Substitutions in a minibinder against an ArsR/SmtB family transcription factor

The target is an ArsR/SmtB family transcription factor from Actinomycetes.

Target sequence: MTEHMEEGTPVADDSLSVVLGALADPTRRAILERLAECDATVGELAEPFPMTIQAVSRHLRVLERAGLIERGREAQWRTSSLDPRPLREVQEWVADFARFWEPVAED

Starting binder: QKLSKKERRAIFRNLMKTLVNGTKEILKAAEDGSMSKEEVAEAFKELTKAFAEGLEKFIEAMAQ

A model of the two together, with the target as the first chain:
């Protein structure tokens, strides 16, 4: 009796897992909060945080992989822009928690 | 039109607070037994509704 367990271990590569992993770090959440205000280069993001440019770049790569930011193509002046659409996956996941606890039909 | 920069940042902060703090409080109440299963389910529905409304407003504002 383990059928819904499988689907392989694709959880590691699915979009929800990637988004949740990106959000698990409070620094990455602070970066996203800053980008909600306006787009920024890696240098601009590093100024208000106690981090090196390299550390910010690593965080941005994680966020980009999760789809939570979009980055321009210019290497030196590359800006990052918040894309909040992947947060819908988190919304759906939290909604499933509610269904887990529902004792009655919801129609 | 777009929200001001301050409004966008505040909305995003509130989205994260709603998600993190709301989930923690509901799960704590479920663990403490201060909420029944039915109350937990309703609280998650309310949390999800608030998050969804805020998120869609934010997405709409960012697109305009």

All structures and binding outcomes here are predicted by computation, and none comes from an assay.

A variant with Arg8 to His and Leu47 to Ser is predicted to bind about as well as the starting design: true or false? False; it fares worse. Before the change, Arg8 in the binder's first helix hydrogen-bonds to the backbone of target Ala36 and Glu37, while Leu47 in its second helix grazes target Val94. The variant cannot be placed reliably on the target, and the two effects cannot be separated.

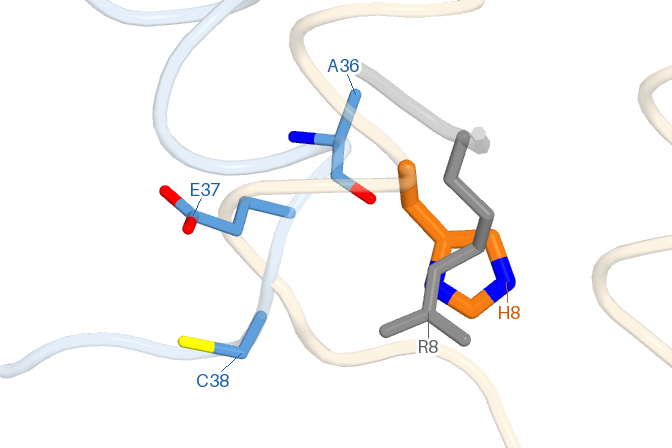
Arg8 to His, overlaid on the earlier pose near target Ala36, Glu37 and Cys38, with the old side chain gray, the new one orange and target residues blue. Here and below, any dashes link polar atoms that lie close in one sampled model; the text follows the consensus of the predictions, so the two can differ.

Are Phe12 to Tyr and Phe58 to Val together harmful or helpful to the modelled complex? Harmful. Binder Phe12 lies against target Leu32, Glu33, Ala36 and Leu82, and binder Phe58 against target Ala36, Leu82 and Pro84. An added hydroxyl or a much smaller side chain may suit this largely nonpolar patch poorly, but the new arrangement is uncertain.

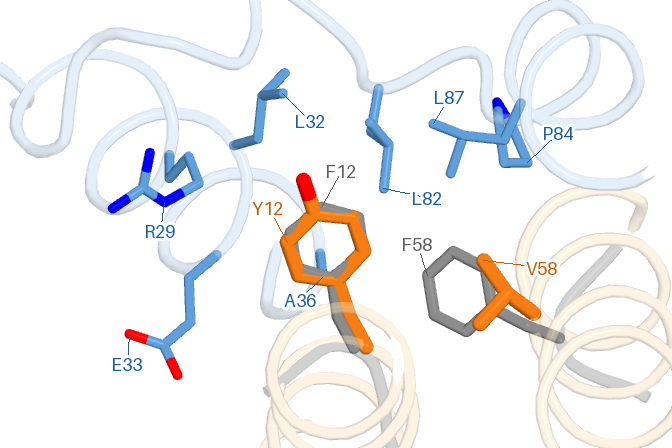
Phe12 to Tyr and Phe58 to Val, with target Leu32, Ala36, Leu82 and Pro84.

Is it true that Lys45 to His with Ala52 to Val leaves predicted binding unaffected? No, it drops. In the binder's second helix, Lys45 forms a salt bridge with target Glu102, and Ala52 touches target Gln91. Mostly uncharged histidine could lose the bridge, or valine could crowd its neighbour; no dependable structure settles the matter.

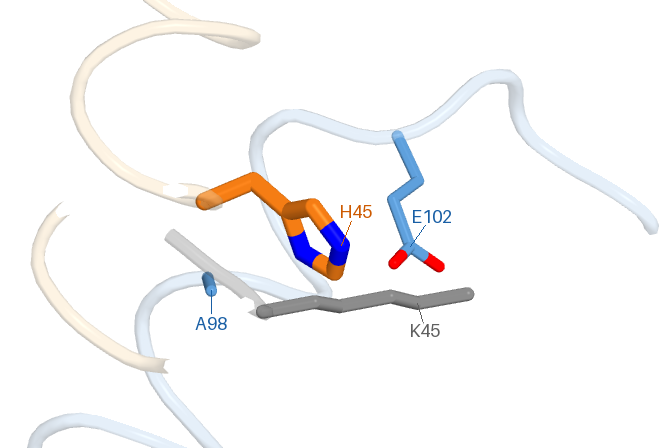
Lys45 to His beside target Ala98 and Glu102.

What is the binding consequence of Arg8 to Met with Phe12 to Lys? Reduced binding is predicted. Methionine cannot supply arginine's hydrogen bonds to the target backbone, and lysine brings a charge where a ring meets target Leu32 and Leu82. Either could hurt, though how this variant sits is unresolved.

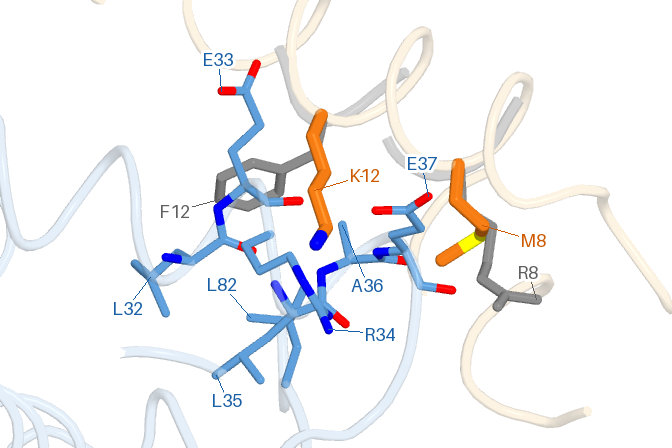
Arg8 to Met and Phe12 to Lys, overlaid on the earlier pose near target Leu32, Ala36, Glu37 and Leu82.

Where does Arg9 to Gln stand relative to the starting design? Behind it in predicted binding. Binder Arg9 rests against target Glu33 and Glu37, forming a salt bridge with the latter. Glutamine's contacts are uncertain, but losing a positive charge beside these acids is a likely cause.

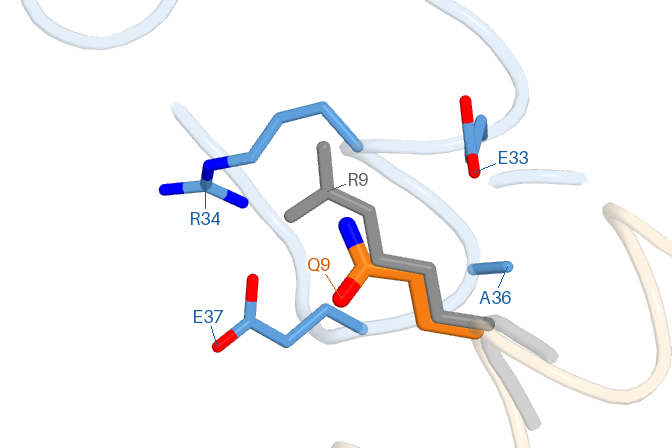
Arg9 to Gln near target Glu33 and Glu37.

Leu19 to Ala with Leu47 to Ala gives about the same computed binding as the starting design: true or false? False; it is weaker. These binder leucines touch target Val90 and, faintly, Val94, respectively. No trustworthy placement emerges, but alanines are plausibly too short to cover that hydrophobic stretch.

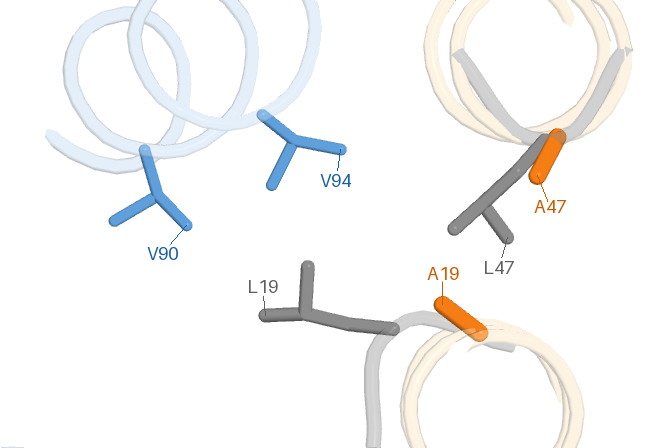
Leu19 to Ala and Leu47 to Ala, overlaid on the earlier pose near target Val90 and Val94.

Is Phe58 to Leu harmful or helpful to predicted binding? Helpful, and this becomes the best design so far. Leucine keeps the contact with target Pro84 but gives up Ala36 and Leu82. Binder Leu55 and Met62 now also reach Pro84, and binder Met16 meets target Arg29, although binder Phe12 loses target Ala36. The smaller side chain may let the helices settle differently.

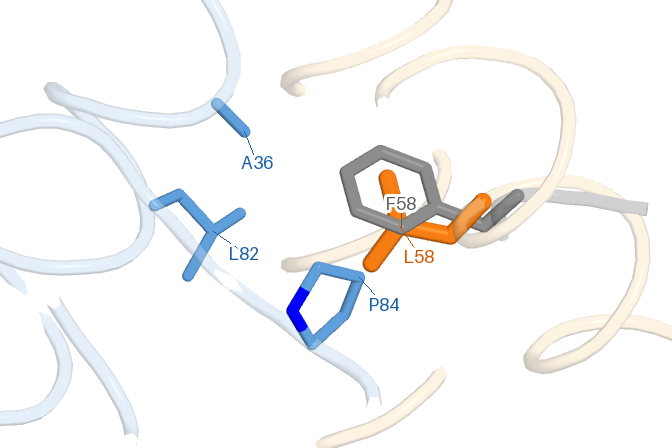
Phe58 to Leu beside target Ala36, Leu82 and Pro84.

Would Lys37 to Arg leave modelled binding unaffected? No, it rises, and the substitution is kept. Both side chains lie against target Trp101 from the binder's second helix, but arginine also hydrogen-bonds to its backbone, which may secure this end of the interface. Farther away, binder Arg9 gains a salt bridge with target Glu33.

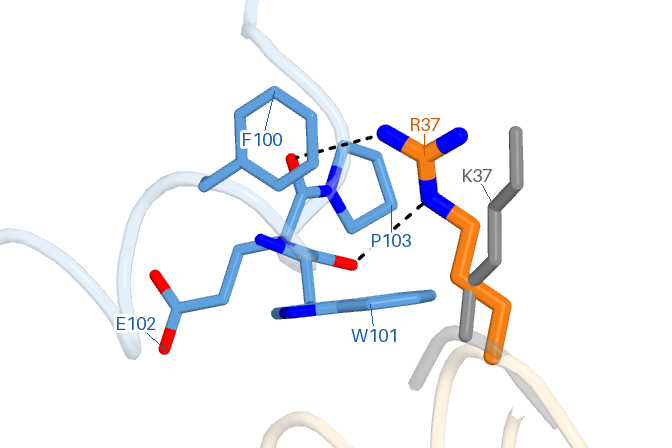
Lys37 to Arg near target Phe100, Trp101, Glu102 and Pro103.

How would you summarise the effect of Val40 to Thr? Predicted binding is reduced. Either side chain at this second-helix position touches target Trp101, so the contacts alone do not explain it. Exchanging a methyl for a hydroxyl probably makes a poorer partner for the indole ring.

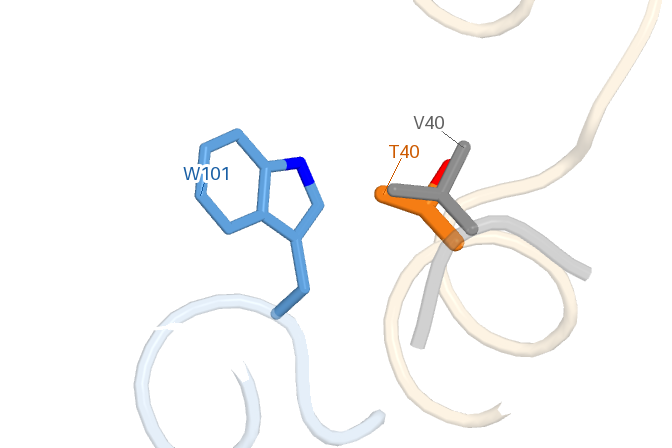
Val40 to Thr beside target Trp101.

Where does Thr23 to Ile with Thr48 to Ser stand against the best design so far? Ahead in computed binding, and both are carried forward. In the binder's first helix, Thr23 has no lasting contact, whereas isoleucine brushes target Trp93, Val94 and Phe97. In the second, Ser48 keeps target Ala95 and adds Val94. Binder Lys45 gains target Ala98, while binder Leu55 loses target Gln91. Better coverage around Val94 may help, but neither substitution can be credited alone.

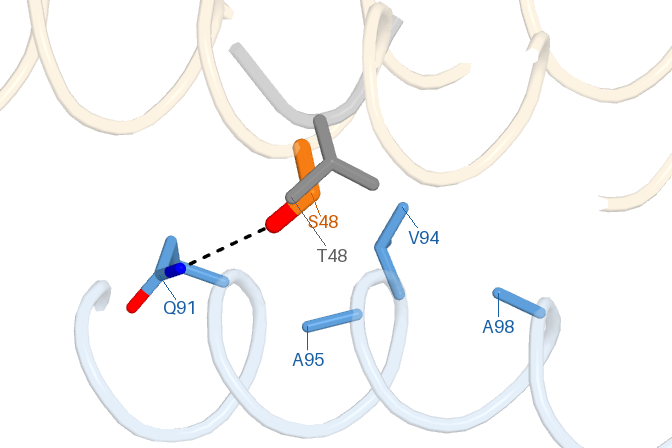
Thr48 to Ser near target Gln91, Val94, Ala95 and Ala98.

Arg8 to His alone roughly matches the best design so far in predicted binding: true or false? False; it is far worse. The hydrogen bonds to the backbone of target Ala36 and Glu37 disappear, leaving only a glancing contact with Ala36. Histidine presumably lacks the reach and charge that suit arginine to the exposed carbonyls at the end of a helix.

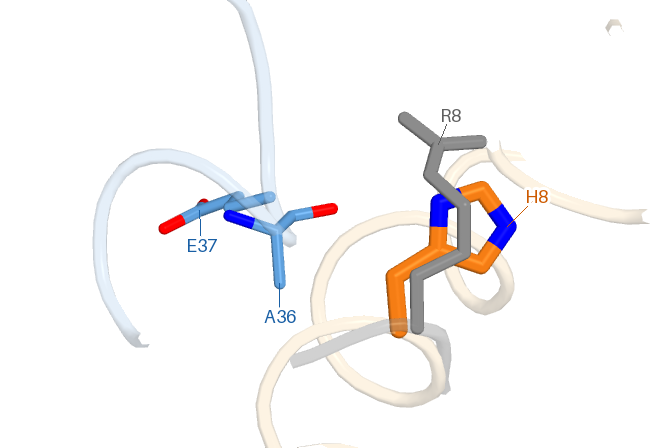
Arg8 to His beside target Ala36 and Glu37.

Do Met16 to Phe and Val40 to Thr together harm or help the modelled complex? They harm it. In the binder's first helix, Phe16 keeps target Leu87 and exchanges Arg29 for Leu23, while Phe12 gains target Leu82 and Leu19 gains target Val94. Binder Thr40 still touches target Trp101. Since that threonine is unfavorable by itself, the phenylalanine's own effect is unknown.

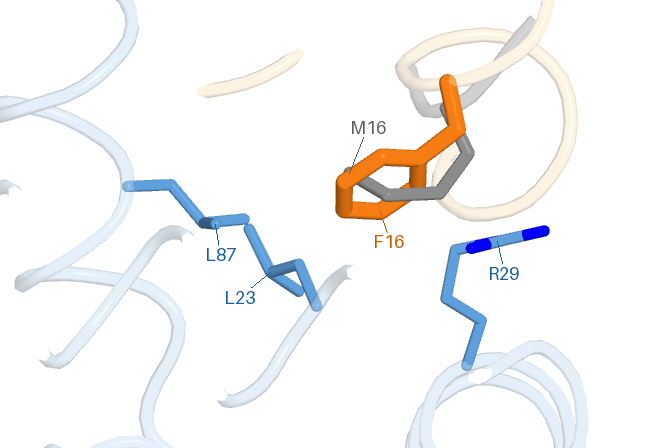
Met16 to Phe among target Leu23, Arg29 and Leu87.

Is it true that Glu46 to Asp with Leu55 to Val leaves expected binding unaffected? Yes, essentially, and neither is kept. Binder position 46 makes no persistent contact in either form. Binder Val55 retains target Leu87 but loses Pro84 and Arg88, and binder Lys45 shifts from target Ala98 toward Glu102. Leucine's extra reach seems dispensable in this pairing.

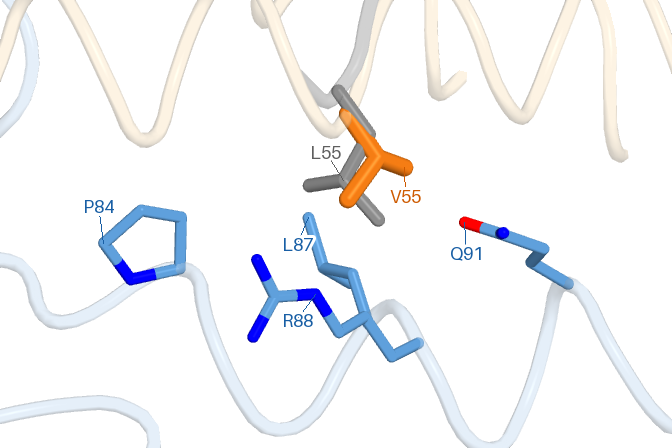
Leu55 to Val near target Pro84, Leu87, Arg88 and Gln91.

What does Lys5 to Arg do to binding? The prediction is about unaltered, so lysine stays. Early in the binder's first helix, arginine keeps the positive charge beside target Glu37 and also touches Cys38. Binder Phe12 gains target Ala36 and Leu82 as binder Met62 loses Leu82, apparently with little net benefit.

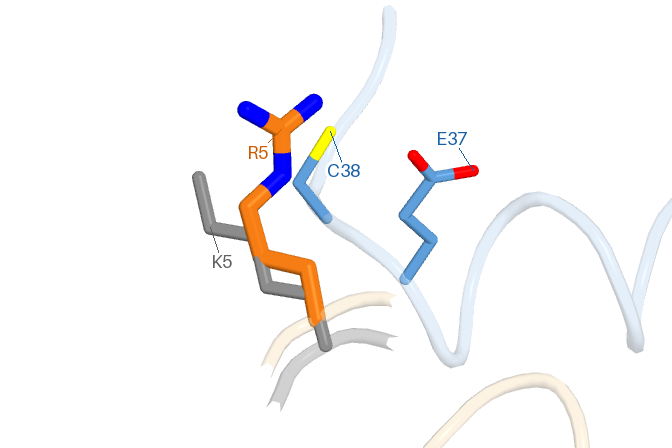
Lys5 to Arg beside target Glu37 and Cys38.

Where does Ile23 to Tyr with Arg37 to Tyr stand relative to the best design so far? Ahead in predicted binding, and both are kept. Binder Tyr23 rests on target Val94, which isoleucine only skims, and binder Tyr37 takes over the contact with target Trp101. Binder Phe12 gains target Ala36 and Leu82, binder Val20 gains target Arg29, and binder Lys45 loses target Ala98. Broad rings may suit this hydrophobic helix face, though their separate contributions are unknown.

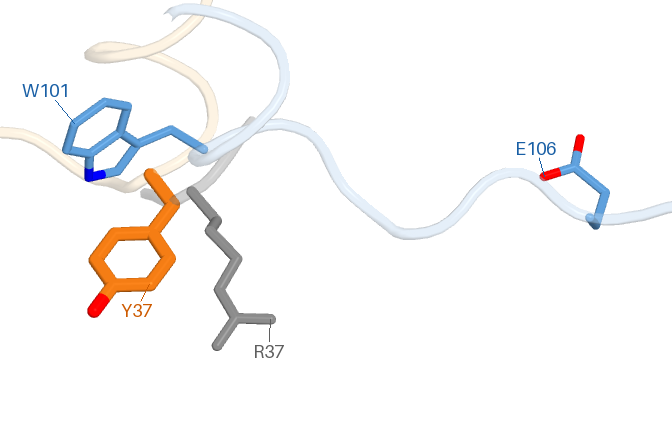
Arg37 to Tyr near target Trp101 and Glu106.

The Arg13 to Lys variant and the best design so far are predicted to bind about equally: true or false? True, and arginine stays. At this first-helix position, lysine still touches target Glu33 but loses the salt bridge. Keeping a positive charge nearby may be enough.

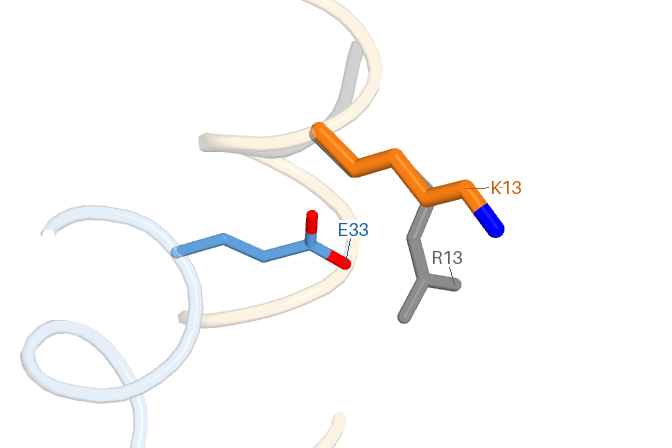
Arg13 to Lys beside target Glu33.

The best design overall carries Thr23 to Tyr, Lys37 to Tyr, Thr48 to Ser and Phe58 to Leu. It is predicted to bind far better than the starting design, with a confidently modelled interface.

Final binder: QKLSKKERRAIFRNLMKTLVNGYKEILKAAEDGSMSYEEVAEAFKELSKAFAEGLEKLIEAMAQ

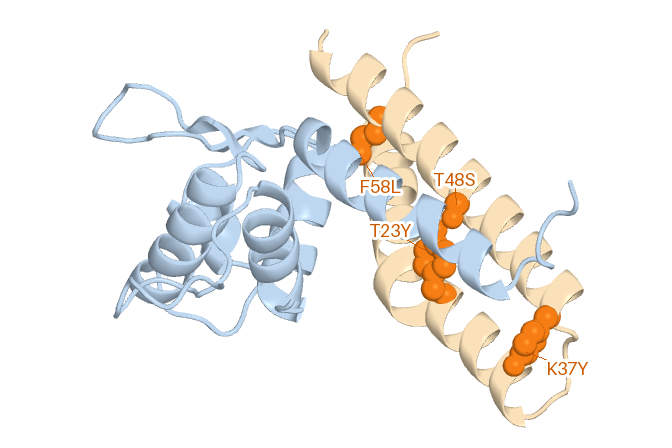
The final complex, with the target pale blue, the binder pale orange and side chains that differ from the start as orange spheres.

The predictions favor arginine at binder positions 8 and 9, the first bonding to the backbone of target Ala36 and Glu37 and the second pairing with target Glu33 and Glu37. Binder positions 5 and 13 accept either lysine or arginine.

Beyond that acidic patch, they favor hydrophobic coverage: binder Phe12 on target Leu32 and Leu82, binder Leu19 on target Val90, binder Val40 on target Trp101, and leucine rather than phenylalanine at binder position 58, by target Pro84. Tyrosines at binder positions 23 and 37 are favored as a pair, facing target Val94 and Trp101. Support for binder Phe12, Leu19 and Ser48 likewise comes only from paired substitutions.

The predictions argue most strongly against histidine at binder position 8, and also against neutral glutamine at 9 and polar threonine at 40.